Q: One tryptophan sits among many leucines at the binding site on this target, Phospholipase A2 from Rhodobacterales. What surrounds it, and what is the binder at the start?

Target: MPRLALLAALVLAGPAVAQDGLGHALEIGSHVRLMSVMAENEPSPFVTDGCSGGLSVGWSFAAEAFPGFADLHGNRPPWEECCITHDRAYHDPDALDAEASFTARRAADVTLRACVVASAQERSEELQAAYGLTPEGVVQVYKGIADTMFNAVRLGGGPCTLLPWRWGYGYPLCPLVE
Starting binder: QDDDEDFEFSDEILDALAPKDPEDFAYYEAKIEFFEDLLEKGDGLSPEQKRNLRKLISLLRQAMAR

Predicted complex (target, then binder):
Amino acid sequence: MPRLALLAALVLAGPAVAQDGLGHALEIGSHVRLMSVMAENEPSPFVTDGCSGGLSVGWSFAAEAFPGFADLHGNRPPWEECCITHDRAYHDPDALDAEASFTARRAADVTLRACVVASAQERSEELQAAYGLTPEGVVQVYKGIADTMFNAVRLGGGPCTLLPWRWGYGYPLCPLVE
Amino acid sequence: QDDDEDFEFSDEILDALAPKDPEDFAYYEAKIEFFEDLLEKGDGLSPEQKRNLRKLISLLRQAMAR
Repeated sequence: MPRLALLAALVLAGPAVAQDGLGHALEIGSHVRLMSVMAENEPSPFVTDGCSGGLSVGWSFAAEAFPGFADLHGNRPPWEECCITHDRAYHDPDALDAEASFTARRAADVTLRACVVASAQERSEELQAAYGLTPEGVVQVYKGIADTMFNAVRLGGGPCTLLPWRWGYGYPLCPLVE
Repeated sequence: QDDDEDFEFSDEILDALAPKDPEDFAYYEAKIEFFEDLLEKGDGLSPEQKRNLRKLISLLRQAMAR
């Protein structure tokens, strides 16, 4: 099975919507514990590594879909601002309780996906010429990039996971369970 | 030698997290695979971060065994 077909199948089969029921059950306790930590602490100063961490999978997908993509974009993703906005939301969650926190994380992730797809417009003509794509073809590749990044943050970006790009990373670590 | 920790969780937590249908199992399997890949590549993770990821993986596996 070709790697691109496998990656596309995983992205298309990714259960972004199906995560709400069991994903909520698994995650909500961590949001309760995060809210407790936030009530007792001030966030660190905002820092961002742009599209690093879980978001770096977007570069990996783009490199496979568009050979030479990094060279064409000067080694900075067109969606870098999308990543910074997402990091800002993750750094200091804007939520008053655990349910609001769970909803806010999902909203930030949905916003990231939409932002990445929208960034296709900036360089569409260059990509069409370089890769022989239609405007729709460019959008479809960017949807693949966006879905890959979205799936990574849905799976790994929850609170209290200890990952440096976790929801609430501006605050001290909270217990994942217990 | 690397995976010698036994994590225990209450029956109440495991029952609440137990998968109920094939999509739930697939979701947990995807999370396990994602975190196992992070552990394998390991770059930049502290020992505490690795232990926490192993604890999450154990929770998911035990919940799946319910």

A: The tryptophan is W165, in a loop with L162 and L163. Beside it lie helix residues such as L22, L26 and L155, and a tail running from L173 to E178. The surface is mostly greasy, but exposed backbone offers polar partners too. The binder is a 66-residue miniprotein with three helices, and its starting version has no pose the model trusts. Structures and binding changes alike come from computation here; nothing has been measured in a lab.

Q: Take N52E first, on the binder's helix 3. Is this swap a help, a hindrance, or neither for binding the target?

A: A help, by prediction, and it becomes the reference. With no reliable starting pose, there are no trustworthy contacts for N52. In the new model, the binder's E52 lies against the target's L162, and its side chain H-bonds to the backbone of the target's L176. The acid's charge may strengthen that polar contact, though the old one can't be compared.

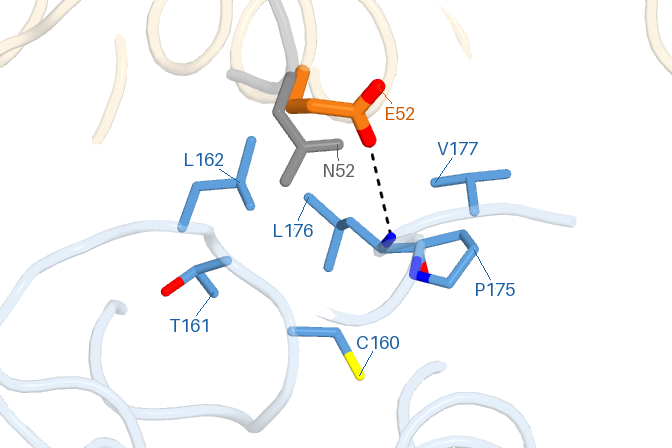
Close-up of N52E, with the old side chain in gray, the new one in orange and the target's C160, T161, L162, P175, L176 and V177 in blue. Dashes in these pictures mark polar contacts in a single prediction; the text follows the consensus of the predictions, so the two can differ.

Q: Next door on helix 3 is L53A. Should this candidate bind the target worse than the reference?

A: No, it is predicted to bind better, so A53 is carried forward. The binder's L53 only grazes the target's T161 and L163, and A53 makes no steady contact at all. The smaller side chain gives up little, which may be why the swap is tolerated; the contacts don't show where the gain comes from.

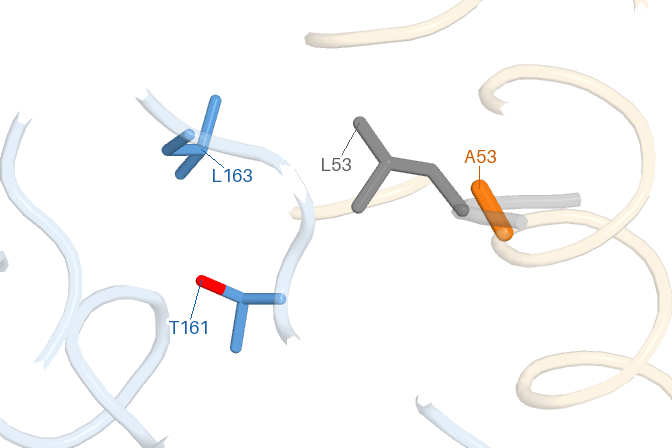
Close-up of L53A beside the target's T161 and L163.

Q: Now F34D, in the middle of helix 2. Does it favour or disfavour binding to the target?

A: It disfavours binding, and the predicted loss is large, so F34 stays. In the reference, this binder phenylalanine packs against the target's L155, G156 and W165. With D34, the model no longer finds a pose it trusts. The likely reason is charge: an acid is poorly suited to a pocket lined by nonpolar side chains.

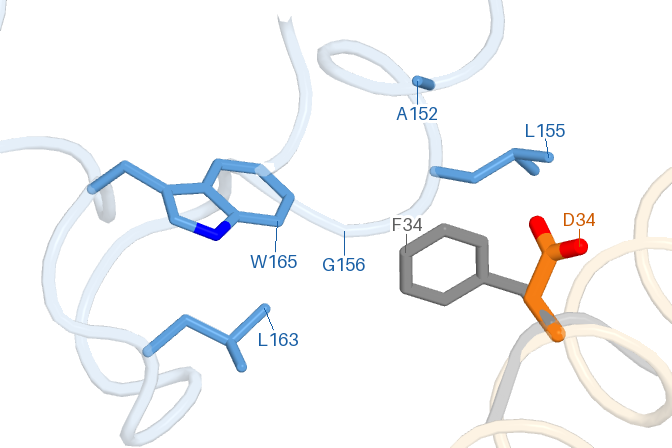
Close-up of F34D, with the variant laid onto the earlier design's pose, near the target's A152, L155, G156, L163 and W165.

Q: One candidate combines A18K, in the loop after helix 1, with Y28N and K31F on helix 2. Does it lose affinity for the target?

A: Yes, predicted affinity falls sharply, and the reference is unchanged. Before the swaps, the binder's A18 brushes the target's L22, Y28 packs on that same leucine, and K31 lies along L26 and L155 while its side chain H-bonds to L155's backbone. Afterwards there is no dependable pose. K31F removes the charged group behind that H-bond, which may contribute, but the three swaps can't be separated here.

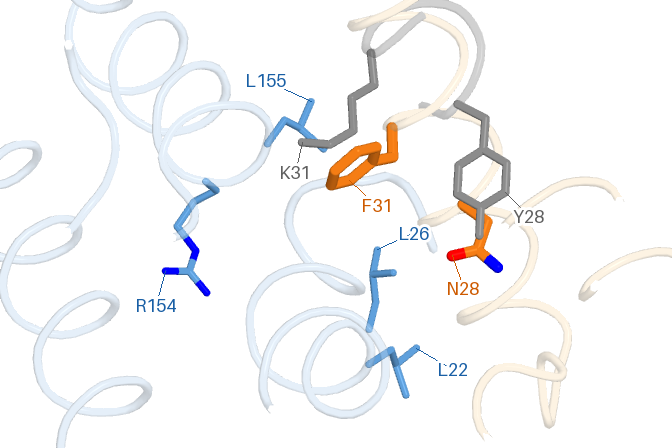
Close-up of K31F and Y28N near the target's L22, L26, R154 and L155.

Q: Back on helix 3, does L56K undermine what the reference already does well against the target?

A: Yes, the model expects it to bind worse, and L56 is kept. The leucine packs on the target's L176 and V177, whereas K56 merely skims T161. The binder's E52 also loses its H-bond to L176's backbone. A charged lysine is probably a poor replacement for a greasy side chain against those two residues.

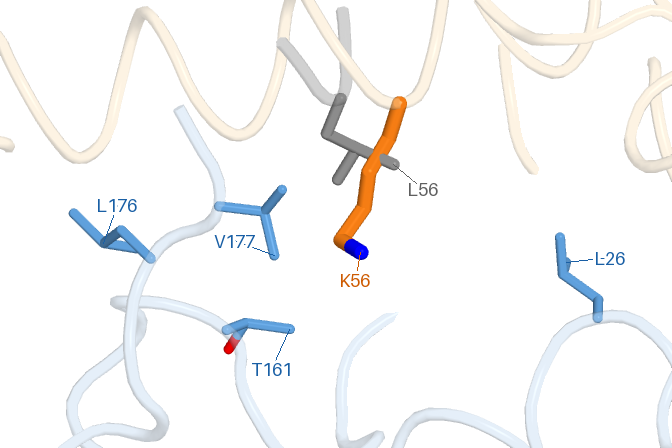
Close-up of L56K near the target's L26, T161, L176 and V177.

Q: Another candidate puts a different residue at that position: L56F, together with L60I further along helix 3 and E33R on helix 2. A help, a hindrance, or neither?

A: A help, according to the prediction, and all three swaps enter the reference. The binder's F56 keeps L56's packing on the target's L176 and V177 and adds L26. I60 still packs on L26, as L60 did, while position 33 has no steady target contact before or after. The larger aromatic ring at 56 may account for the wider contact, but the gain belongs to the set, not to any one swap.

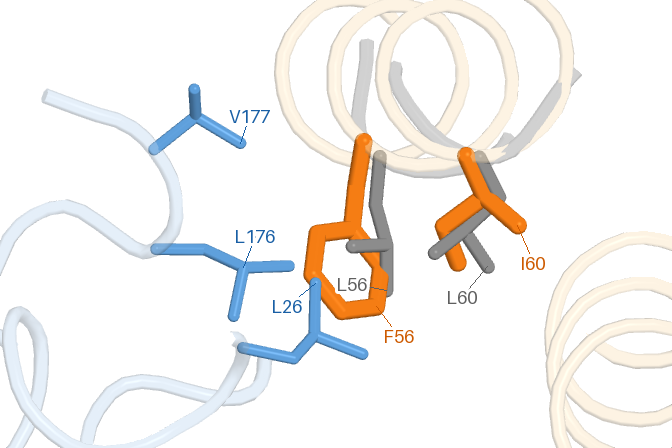
Close-up of L56F and L60I near the target's L26, L176 and V177.

Q: What about Y28F on helix 2, L45M in the loop before helix 3, and E52F on helix 3, all together? Should that candidate bind worse than the reference?

A: Yes, far worse by prediction, so none is kept. The binder's F28 packs on the target's L22 just as Y28 does, and M45 loses a faint touch on L162. F52 packs on T161 and L162 but can't replace E52's side-chain H-bonds to the backbone of L176 and V177. The binder's K55 and F56 also lose their packing on V177, and I60 loses L26. Losing the acid's polar role is a plausible cause, though the trio doesn't isolate it.

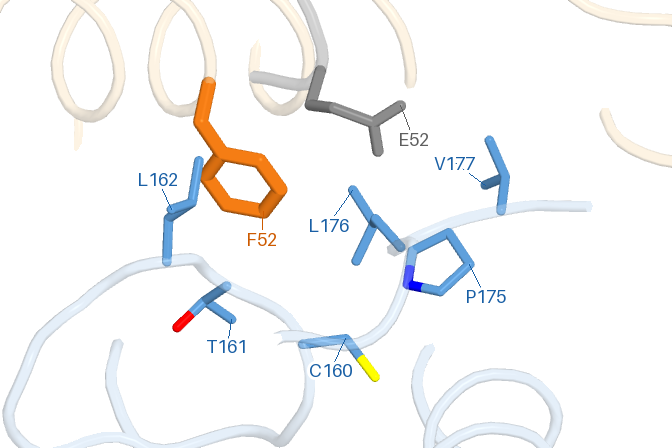
Close-up of E52F near the target's C160, T161, L162, P175, L176 and V177.

Q: Does I13E, on helix 1, favour or disfavour binding to the target?

A: It favours binding in the model, and E13 joins the reference. Neither the old isoleucine nor the new glutamate has a steady target contact. What changes is elsewhere: the side chain of the binder's K55 now H-bonds to the backbone of the target's E178. That may be part of the gain, but how a swap at 13 brings it about is not clear from the contacts.

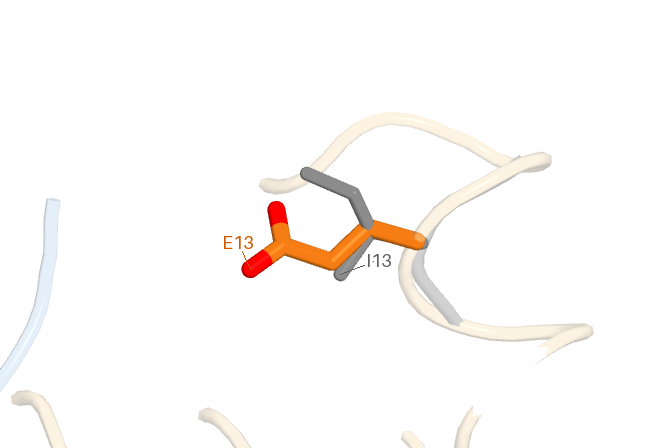
Close-up of I13E, with the old binder laid onto the new pose and no target residue close enough to be drawn.

Q: The next candidate joins E23I and A30L on helix 2 with K55I on helix 3. Does it lose affinity for the target?

A: Yes, and the predicted loss is large; the reference stands. The binder's I23 trades a light touch on the target's A18 for equally light ones on P15, A16 and Q19. L30 keeps A30's packing on L155 and adds A13. I55 still packs on V177 but has no side-chain H-bond to E178's backbone, and the binder's Y27 loses Q19. E52 gains packing on V177, evidently not enough to compensate. Isoleucine's lack of a polar group may matter at 55, but the swaps came together.

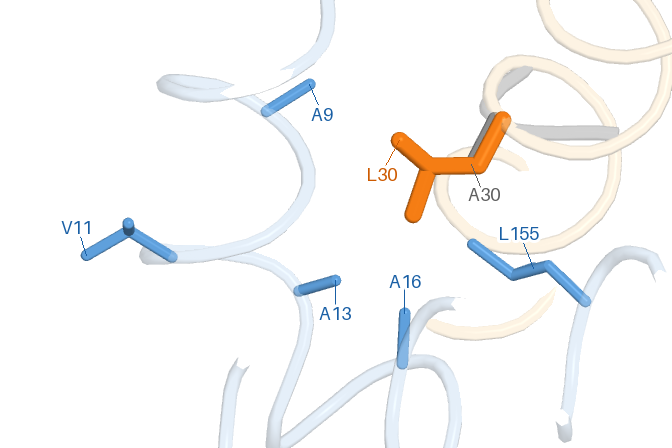
Close-up of A30L near the target's A9, V11, A13, A16 and L155.

Q: Consider F9I, in the loop ahead of the binder's helix 1. Does it undermine what the reference does well?

A: Yes, binding is predicted to be worse, and F9 remains. The phenylalanine packs on the target's V177, while I9 makes no steady contact. The H-bond from K55's side chain to E178's backbone disappears as well. Isoleucine is smaller and lacks the aromatic ring, which probably explains the lost packing.

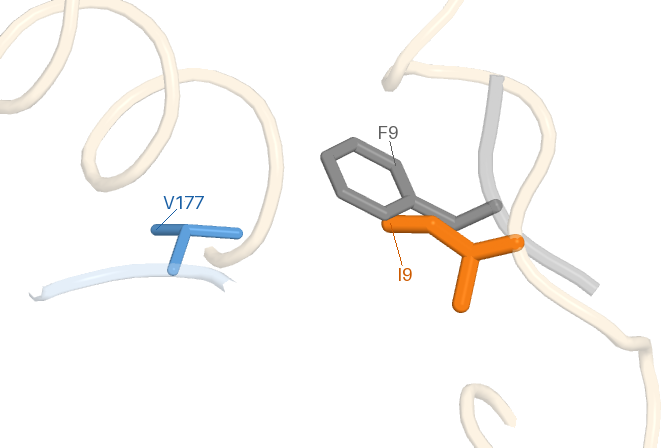
Close-up of F9I near the target's V177.

Q: Is F56I on helix 3 a help, a hindrance, or neither?

A: A hindrance, and a large one by prediction, so F56 is retained. Yet the binder's I56 still packs on the same target residues, L26, L176 and V177. The one listed loss is elsewhere, where the binder's F35 no longer packs on T161. The missing aromatic bulk may weaken the fit, but the contacts alone don't explain so large a drop.

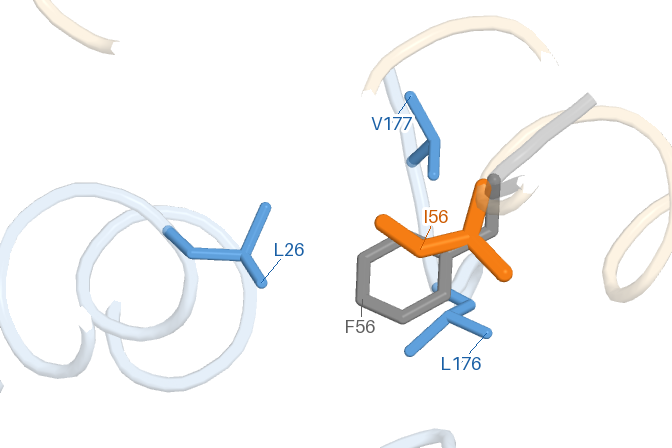
Close-up of F56I near the target's L26, L176 and V177.

Q: And F56V, at the same position? Should it bind worse than the reference?

A: Yes, far worse in the model, and F56 again stays. V56 keeps the target's L176 and V177 but loses L26. The binder's F35 drops its packing on T161, and E52 loses its H-bond to L176's backbone. Valine is smaller still, so it probably fills even less of the space the phenylalanine occupies.

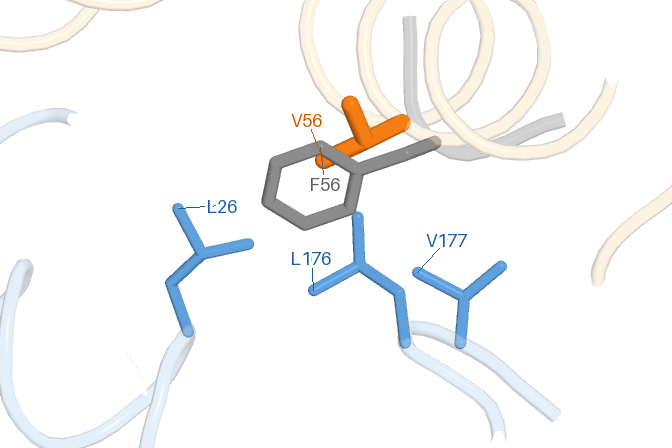
Close-up of F56V near the target's L26, L176 and V177.

Q: Y28F appeared earlier in a trio. Taken alone, does it favour or disfavour binding?

A: It does neither: predicted binding is about the same, and Y28 stays in the reference. Tyrosine and phenylalanine both pack on the target's L22. They share an aromatic ring, and the hydroxyl that sets them apart seems to add little here.

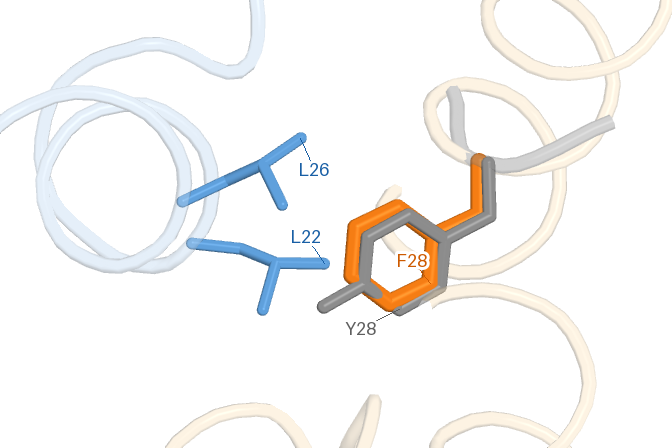
Close-up of Y28F near the target's L22 and L26.

Q: Does L45F, in the loop before helix 3, lose affinity for the target?

A: No, predicted affinity is preserved, and the reference keeps L45. The leucine barely meets the target's L162, whereas F45 packs on it properly. The larger side chain likely explains the added contact, but that brings no predicted benefit.

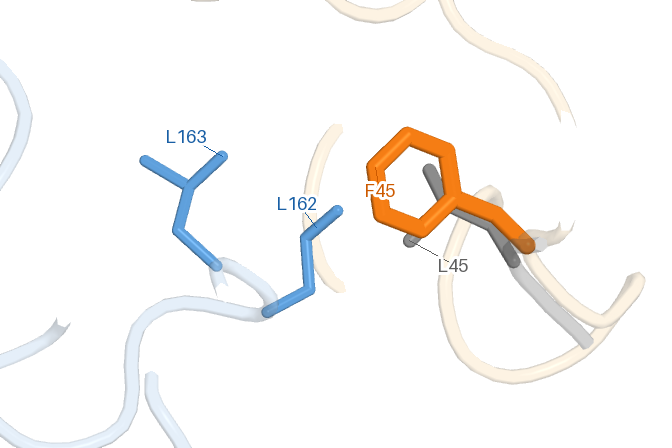
Close-up of L45F near the target's L162 and L163.

Q: Does D37N, on helix 2, undermine the reference?

A: No, it keeps pace in the prediction, and D37 is left in place. Neither residue has a steady target contact, so removing the negative charge here probably costs the interface little.

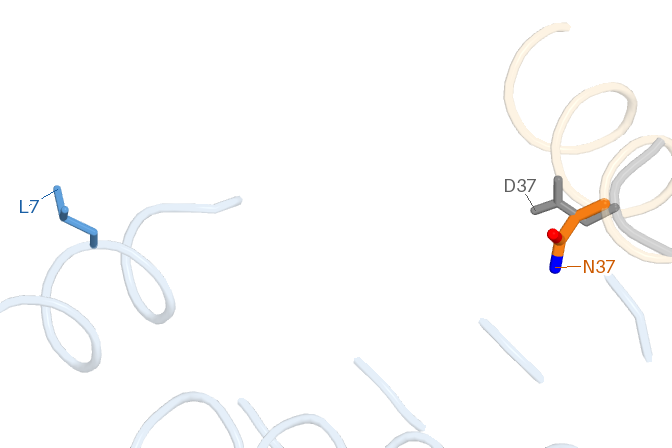
Close-up of D37N near the target's L7.

Q: Three helix 2 swaps come together next: E23R, Y28L and F34L. A help, a hindrance, or neither?

A: Neither, really; predicted binding is about the same, and the reference is unchanged. The binder's R23 touches the target's Q19 lightly where E23 touched A18, and L28 still packs on L22. L34 packs on L155, whereas F34 packs on G156, L163 and W165. The binder's Y27 loses Q19, while E52 gains packing on L176. Leucine is nonpolar like phenylalanine, which may be why position 34 accepts it but not aspartate.

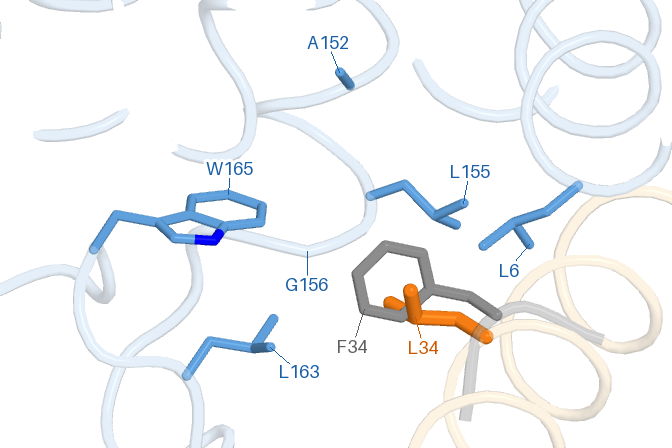
Close-up of F34L near the target's L6, A152, L155, G156, L163 and W165.

Q: Which design is best overall?

A: The reference set by I13E, which also carries N52E, L53A, E33R, L56F and L60I. It is predicted to bind far better than the start, with a confident modelled interface.

Final binder: QDDDEDFEFSDEELDALAPKDPEDFAYYEAKIRFFEDLLEKGDGLSPEQKREARKFISLIRQAMAR

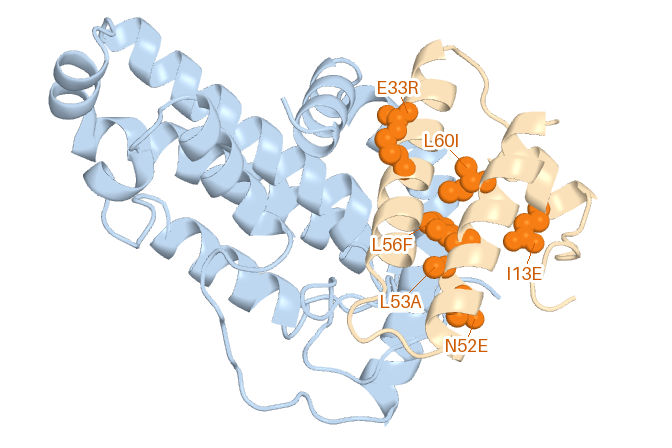
The whole final complex, with the target in pale blue, the binder in pale orange, and the side chains that differ from the start as orange spheres.

Q: What, then, does this target want from a binder?

A: The predictions favor a greasy core with a few well-placed polar groups. On helix 3, they favor phenylalanine at 56, against the target's L26, L176 and V177; isoleucine and valine fall well short, and lysine did worse than the earlier leucine. F9 supports the same patch by packing on V177, and isoleucine doesn't replace it.

On helix 2, position 34 needs a nonpolar side chain near L155 and W165. Leucine seems acceptable there, within a set; aspartate is one to avoid. Position 28 takes tyrosine or phenylalanine, and probably leucine, against L22.

The polar contacts deserve care. E52 and K55 reach the backbone of the tail, at L176 and E178, and K31 reaches that of L155. Greasy replacements at all three appeared only in combinations that fared far worse, so keeping the charged residues is prudent rather than proven. Finally, more contact isn't always better: filling out position 45 gained nothing, and trimming position 53 to alanine helped.